# Substitutions in a minibinder against an unannotated Nocardioides protein

The target is an unannotated protein from Nocardioides, or possibly one domain of it.

Target sequence: MDAAAIEEHLAGLEGVRMSTDGGRATWRVGGRLVARLEDTETLVVRCLSADRERFVAEDPDAFYVTPAVEAHDKVLVHLPKVDDDAVRRALTAAWERQKH

Starting binder sequence: MNEEEVLREAFRVADELKGLSDEEKVERIVSFFRELKENGVSKKIVKEGIELVMLLAFGVKRQEEFFKKGDFDEFFSNIAKLEEKLKEFLASRQ

In silico complex, binder last:
Amino acid sequence: MDAAAIEEHLAGLEGVRMSTDGGRATWRVGGRLVARLEDTETLVVRCLSADRERFVAEDPDAFYVTPAVEAHDKVLVHLPKVDDDAVRRALTAAWERQKH
Amino acid sequence: MNEEEVLREAFRVADELKGLSDEEKVERIVSFFRELKENGVSKKIVKEGIELVMLLAFGVKRQEEFFKKGDFDEFFSNIAKLEEKLKEFLASRQ
Repeated sequence: MDAAAIEEHLAGLEGVRMSTDGGRATWRVGGRLVARLEDTETLVVRCLSADRERFVAEDPDAFYVTPAVEAHDKVLVHLPKVDDDAVRRALTAAWERQKH
Repeated sequence: MNEEEVLREAFRVADELKGLSDEEKVERIVSFFRELKENGVSKKIVKEGIELVMLLAFGVKRQEEFFKKGDFDEFFSNIAKLEEKLKEFLASRQ
């Protein structure tokens, strides 16, 4: 899945707004983070710890955590290896949680 | 054009570059810059749009050498400087 497809999916979610954060495309709803594109291959997605554990267990080649994000409610996504439907579900889930 | 519209256009521009020669890439990016400036987009937002294109198309991150501090003020006042920088950048990647 590439960056253009990520933007297209997020643009279809109600109330999602795009901006930049240090030159990185960033999507928020109600001012709360949904996702941020770290580079063309790496996406950060807002994700509760239990959901993060589930994503990583289901596809550890695509969903992962580094020390930098471990203390936060986030998961890293390796876009070249992620299943398109899996990342769309993660983005939709992030949006559902953050819109409240 | 607001910030969100500029950034969405930057995604489209970056995608268009994939099929272009280096010369055509320069022309397209310069055209994007000119369009934003002519539409009254603020210098800050124009910079963000160009930065996003460079990241998406070439993997250039904000703090890398292409985006030296001060250069963007010069680009905004003199678009030929942006064109020169892009030509140099693309030539250096050969």

All structures and binding effects described here were computed, not measured.

## Variant 1: arginine 8 to lysine

With lysine at position 8 in the binder's first helix, computed binding went down. Arg8 had formed a salt bridge with target Glu7, whereas the shorter lysine lay against target Met18. Binder Lys61 also lost its salt bridge to target Asp39, so keeping the charge did not preserve the pairings. The starting sequence remained the working design.

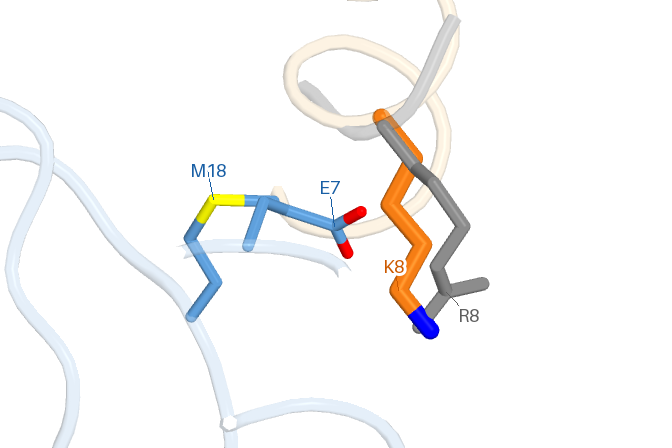
Arginine 8 to lysine near target Glu7 and Met18, with the old side chain gray, the new one orange and target residues blue. Each close-up shows one of several predicted models, with close polar atoms joined by dashes; the text goes by what most predictions agree on, which may be fewer bonds.

## Variant 2: glutamate 4 to glutamine, leucine 7 to glutamine

Computed binding fell sharply with these two glutamines, and the complex could not be modelled reliably. Binder Glu4 had paired with target Arg17 and hydrogen-bonded to the Met18 backbone, while Leu7 had covered the target strand from Met18 to Thr20. Losing either the charge or the nonpolar cover could have been responsible.

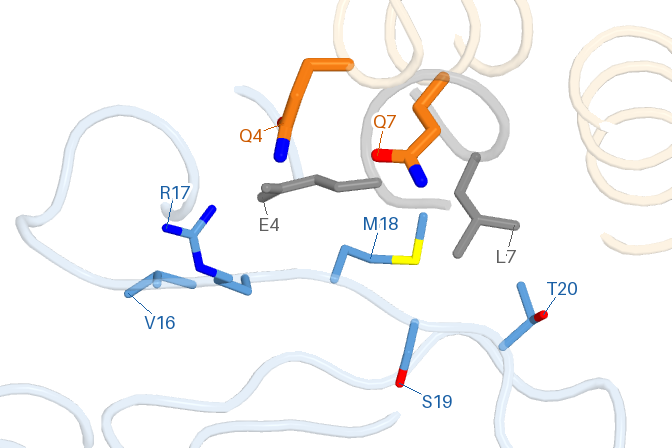
Glutamate 4 and leucine 7 to glutamine, beside target Val16 through Thr20.

## Variant 3: aspartate 15 to arginine

Arginine at position 15 sent computed binding far up. Asp15, in the first helix, had no consistent target contact, and the arginine only grazed target Ala4, too little to explain the gain. Reversing the charge may have suited the acidic surroundings, including target Asp2 and Glu7. This became the working design.

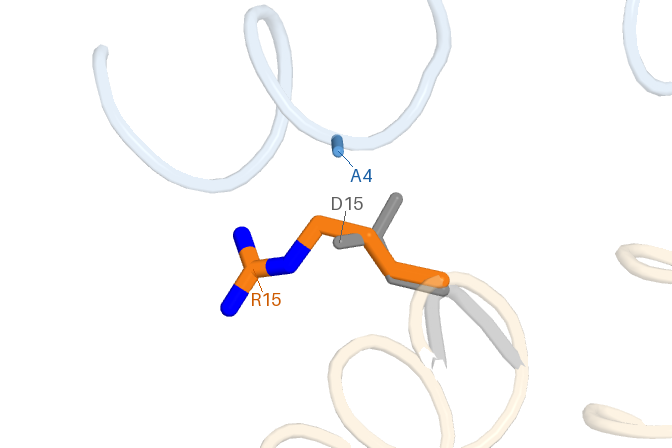
Aspartate 15 to arginine near target Ala4.

## Variant 4: glutamate 3 to alanine, glutamate 4 to arginine, valine 60 to arginine, arginine 62 to glycine

Together these substitutions raised computed binding. Binder Arg4 gained a salt bridge to target Glu7, lay against Ala11, Arg17 and Met18, and hydrogen-bonded to the backbone of Val16 instead of Met18. In the fourth helix, Arg60 reached target Arg24 and Asp39 and the Gly22 backbone, where valine had made no lasting contact.

Meanwhile, binder Ala3 gave up contact with target Ser19, Gly62 no longer touched target Gly22 and Gly23, and binder Lys61 lost target Asp39. No single substitution could be credited, and all four entered the working design.

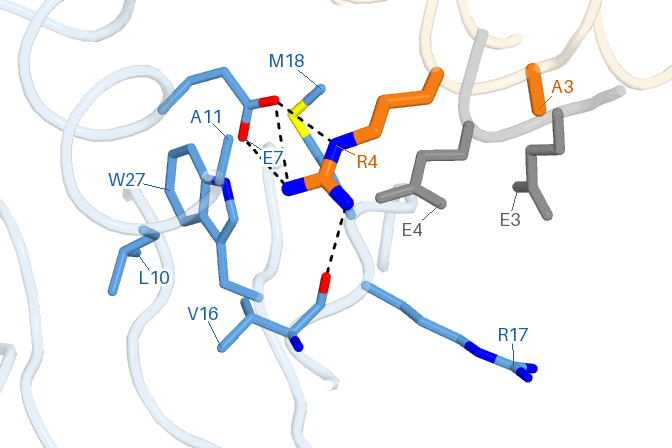
Glutamate 4 to arginine and glutamate 3 to alanine, with target Glu7, Val16, Arg17 and Met18.

## Variant 5: arginine 4 to phenylalanine, leucine 52 to methionine

A large drop in computed binding followed this pair. Binder Phe4 touched only target Met18, its ring unable to supply arginine's salt bridge or hydrogen bond. Met52, in the third helix, still rested on target Ala25, but neighboring Glu51 and Leu55 lost target contacts. The cost could have arisen at either site.

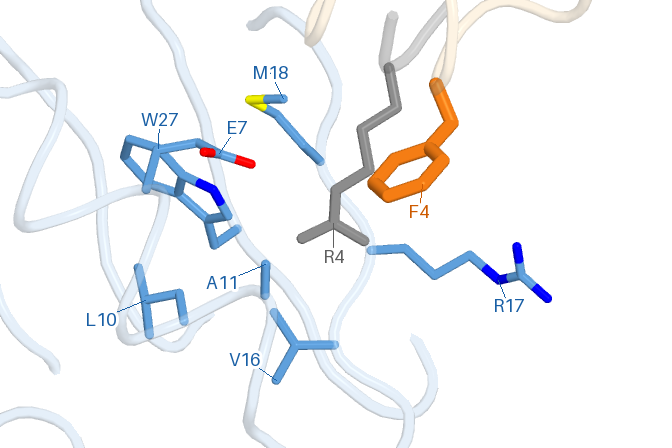
Arginine 4 to phenylalanine among target Glu7, Ala11, Val16 and Met18.

## Variant 6: leucine 52 to tyrosine, glycine 59 to serine

Computed binding went far down, leaving no trustworthy model of the complex. Binder Leu52 had fitted against the small target Ala25, where a tyrosine ring may have been too bulky. Gly59, in a loop skimming target Asp39 and Thr40, may also have needed glycine's backbone freedom.

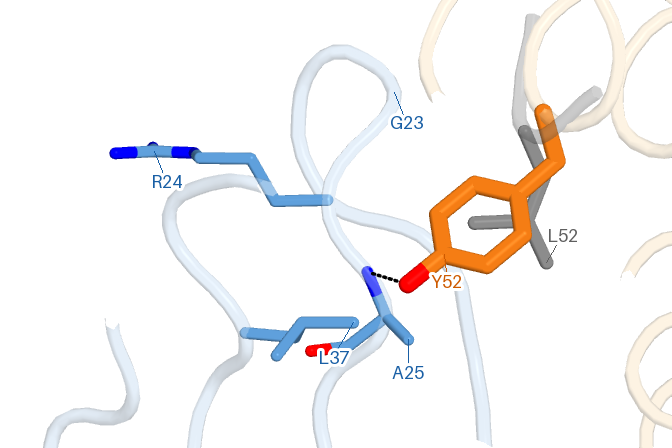
Leucine 52 to tyrosine near target Arg24, Ala25 and Leu37.

## Variant 7: glutamate 51 to proline, leucine 55 to serine, leucine 56 to aspartate, glutamine 63 to valine

These four substitutions lowered computed binding greatly, and the binder's placement became uncertain. Its Glu51 had rested on target Gly23, Leu55 on Arg24, and Leu56 lightly on Ala3, Leu37 and Thr40. Proline could have distorted the third helix, while serine and aspartate removed nonpolar surface. Valine could not reproduce Gln63's hydrogen bond to the target Gly23 backbone.

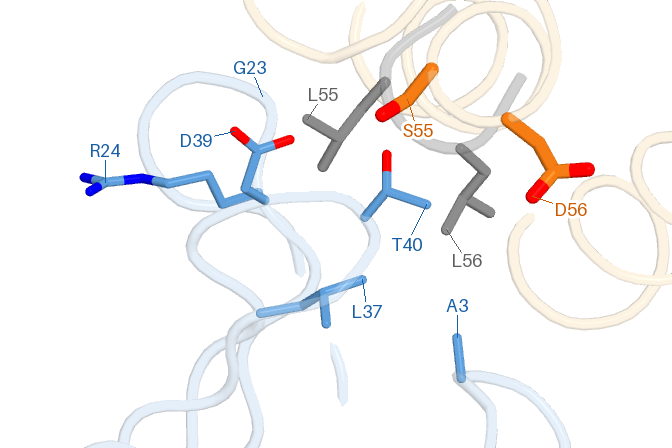
Leucine 55 to serine and leucine 56 to aspartate, overlaid on the earlier pose near target Arg24, Leu37 and Thr40.

## Variant 8: leucine 7 to glutamate, glutamate 48 to leucine

Exchanging these residue types drove computed binding steeply down, with no dependable bound arrangement. Binder Glu7 put a charge where leucine had covered target Met18 through Thr20, and Leu48 lacked the polar group that had hydrogen-bonded to Thr20. As in variant 2, a polar residue at position 7 accompanied a large loss, though again not alone.

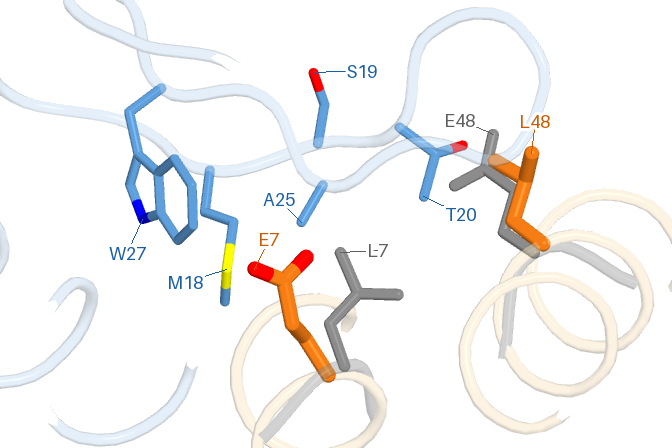
Leucine 7 to glutamate and glutamate 48 to leucine, overlaid on the earlier pose beside target Met18, Ser19 and Thr20.

## Variant 9: arginine 8 to lysine, leucine 56 to asparagine, glycine 59 to histidine, glutamine 63 to serine

Here computed binding dropped heavily, and the docking was unreliable. Binder Arg8 had paired with target Glu7, and Gln63 had bonded to the Gly23 backbone; both replacements had less reach. Asn56 added polarity near target Leu37, and His59 added bulk near Asp39 and Thr40. Their effects could not be separated.

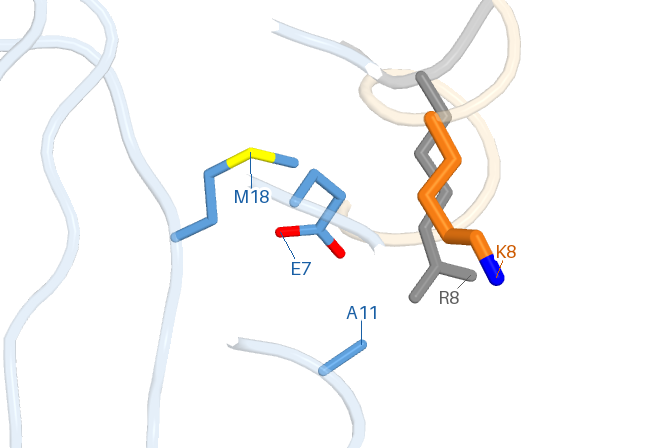
Arginine 8 to lysine near target Glu7, Ala11 and Met18.

## Variant 10: arginine 4 to lysine, phenylalanine 11 to serine, glutamate 48 to tyrosine, glutamine 63 to methionine

Computed binding was much lower for this combination, and no convincing complex emerged. Binder Phe11 had spanned the target's helix at Ala3, Ala4 and Glu7 and its strands at Met18 and Ala25. Serine could not fill that space, making it a plausible cause. However, the other substitutions also altered side chains that had hydrogen-bonded to target Val16, Thr20 and Gly23.

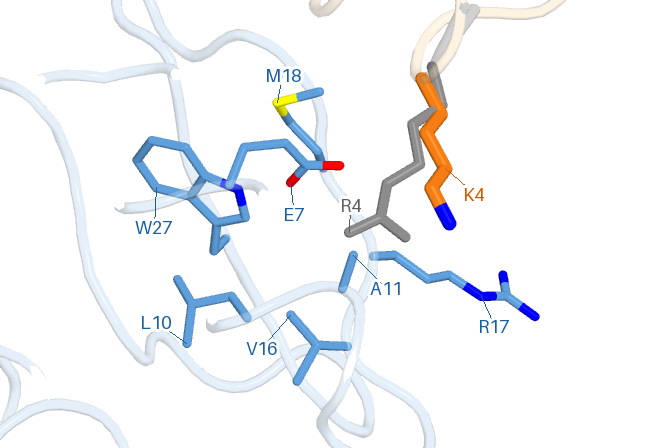
Arginine 4 to lysine, overlaid on the earlier pose near target Glu7, Val16 and Met18.

## Variant 11: arginine 8 to histidine, glutamate 48 to valine, leucine 52 to isoleucine, arginine 60 to lysine

This set took computed binding far down and left the binding geometry unresolved. Binder His8, usually uncharged, was a poor candidate for the salt bridge to target Glu7, and Val48 had no side-chain group to hydrogen-bond with Thr20. Ile52 and Lys60 kept their chemical character but changed the shapes presented to target Ala25 and the Gly22 loop.

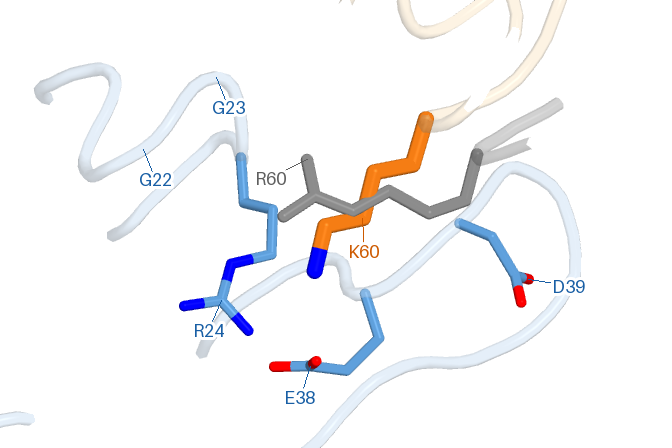
Arginine 60 to lysine near target Gly22, Arg24 and Asp39.

## Variant 12: alanine 3 to glutamate, glutamate 48 to histidine

Computed binding went up with this pair. The restored binder Glu3 lay against target Ser19, which alanine had not consistently reached. His48, in the third helix, kept glutamate's packing and hydrogen bond with target Thr20. The recovered contact or the loss of negative charge at position 48 may have helped, and both substitutions joined the working design.

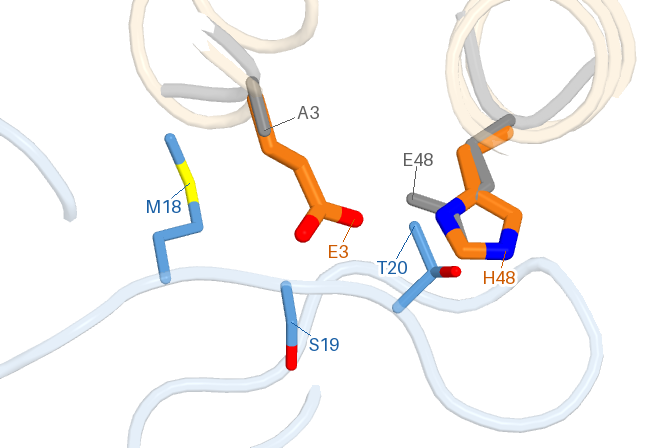
Alanine 3 to glutamate and glutamate 48 to histidine, beside target Met18, Ser19 and Thr20.

## Variant 13: leucine 56 to methionine

Methionine at position 56 left computed binding about level. It settled against target Leu37, which leucine had only brushed, while binder Phe11 lost contact with target Ala4 and Glu7, and Leu55 lost its backbone hydrogen bond to target Thr40. Gains and losses may have cancelled. The working design kept leucine.

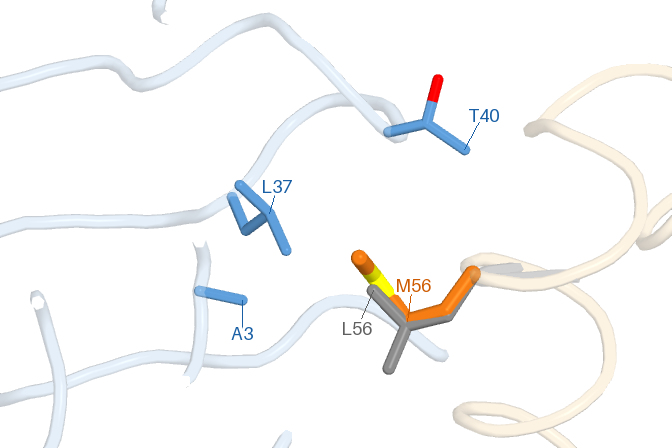
Leucine 56 to methionine near target Ala3, Leu37 and Thr40.

## Variant 14: arginine 4 to valine, arginine 8 to lysine

Computed binding barely moved when both arginines were replaced. Binder Val4 only skimmed target Arg17 and Met18, and Lys8 touched target Glu7 without a salt bridge. Both salt bridges to Glu7 thus seemed dispensable here, although Lys8 had been costly in the starting sequence. Neither substitution was retained.

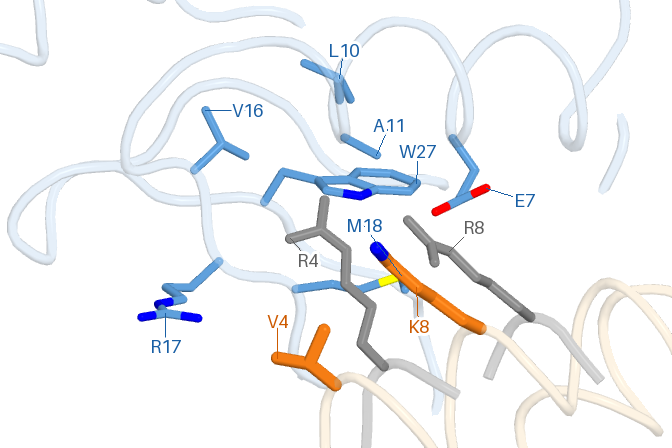
Arginine 4 to valine and arginine 8 to lysine, with target Glu7, Arg17 and Met18.

## Variant 15: histidine 48 to glutamate, lysine 69 to methionine

The two substitutions made little difference to computed binding. Binder Glu48 still lay against target Thr20, though without the hydrogen bond, and loop position 69 made no persistent contact with either side chain. This suggested that Glu3 mattered more than His48 in variant 12, although Met69 complicated the comparison. The working design was unchanged.

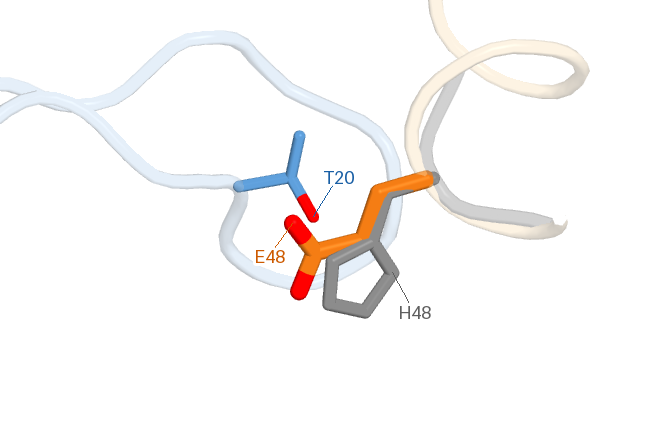
Histidine 48 to glutamate beside target Thr20.

## Variant 16: arginine 60 to aspartate

Aspartate at position 60 brought computed binding down. It replaced a like-charge approach to target Arg24 with a salt bridge, but lost arginine's packing and its hydrogen bonds to target Gly22 and Asp39. Nearby binder Glu51 also lost contact with target Gly23. The new negative charge may have been unwelcome near target Glu38 and Asp39, so arginine stayed.

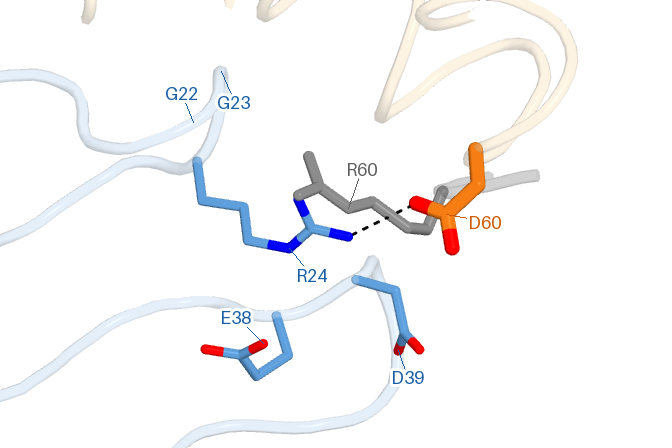
Arginine 60 to aspartate among target Gly22, Arg24, Glu38 and Asp39.

## Variant 17: arginine 4 to glutamate, arginine 60 to alanine

Computed binding held roughly steady with this pair. Binder Glu4 switched salt-bridge partners from target Glu7 to Arg17 and hydrogen-bonded to the Met18 backbone. Unlike aspartate, Ala60 kept the packing and backbone hydrogen bond with target Asp39, suggesting that these mattered more than a long positive side chain. The working design retained its arginines.

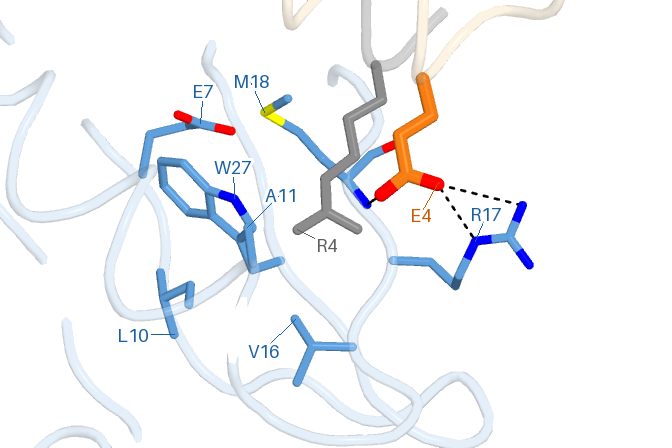
Arginine 4 to glutamate with target Glu7, Arg17 and Met18.

## Variant 18: arginine 4 to leucine, arginine 8 to tyrosine, leucine 52 to methionine, arginine 60 to lysine

With these substitutions, computed binding went down a long way. Binder Leu4 and Tyr8 both lay against target Met18 and made no salt bridges, while Lys60 preserved most of arginine's contacts. Met52 still touched target Ala25, but Glu51 again lost target Gly23, and Glu3 lost target Ser19. Since variant 14 had tolerated losing the salt bridges, suspicion fell on Met52, shared with variant 5, or on added bulk near Met18.

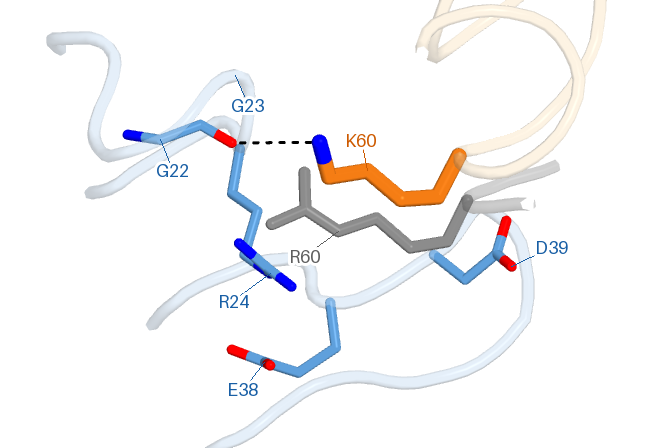
Arginine 60 to lysine beside target Gly22, Arg24 and Asp39.

## The resulting design

Variant 12 was the best overall, with computed binding far above the start and a confidently predicted interface. It carried glutamate 4 to arginine, aspartate 15 to arginine, glutamate 48 to histidine, valine 60 to arginine and arginine 62 to glycine.

Final binder sequence: MNEREVLREAFRVARELKGLSDEEKVERIVSFFRELKENGVSKKIVKHGIELVMLLAFGRKGQEEFFKKGDFDEFFSNIAKLEEKLKEFLASRQ

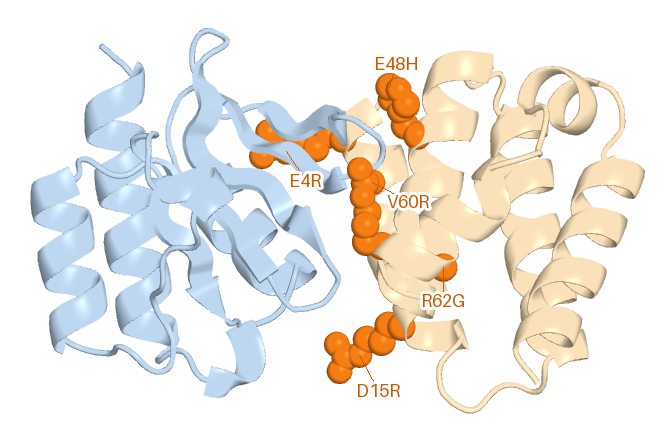
The final complex, with the target pale blue, the binder pale orange and side chains that differ from the start as orange spheres.

## What this target wants from a binder

The predictions favored a nonpolar center: binder Leu7 over target Met18 through Thr20, Phe11 between the target's helix and strands, Leu52 on Ala25 and Leu55 on Arg24. Every variant altering one of these lost heavily in computed binding, although each included other substitutions. Position 56 accepted leucine or methionine.

Around that center, the predictions favored arginine over aspartate at binder position 15, the clearest single gain, and probably glutamate at 3, against target Ser19. Position 48 accepted histidine or glutamate beside target Thr20. Gly59 and Gln63 were changed only in combinations that fared poorly, so they appeared safest left alone. Arg4 and Arg8 paired with target Glu7 but were replaceable in some settings, and position 60 accepted arginine or, alongside Glu4, alanine against target Asp39.

The predictions argued against polar residues in the center, reshaping Leu52, proline in the third helix and aspartate at position 60, where even a new salt bridge came with lower computed binding.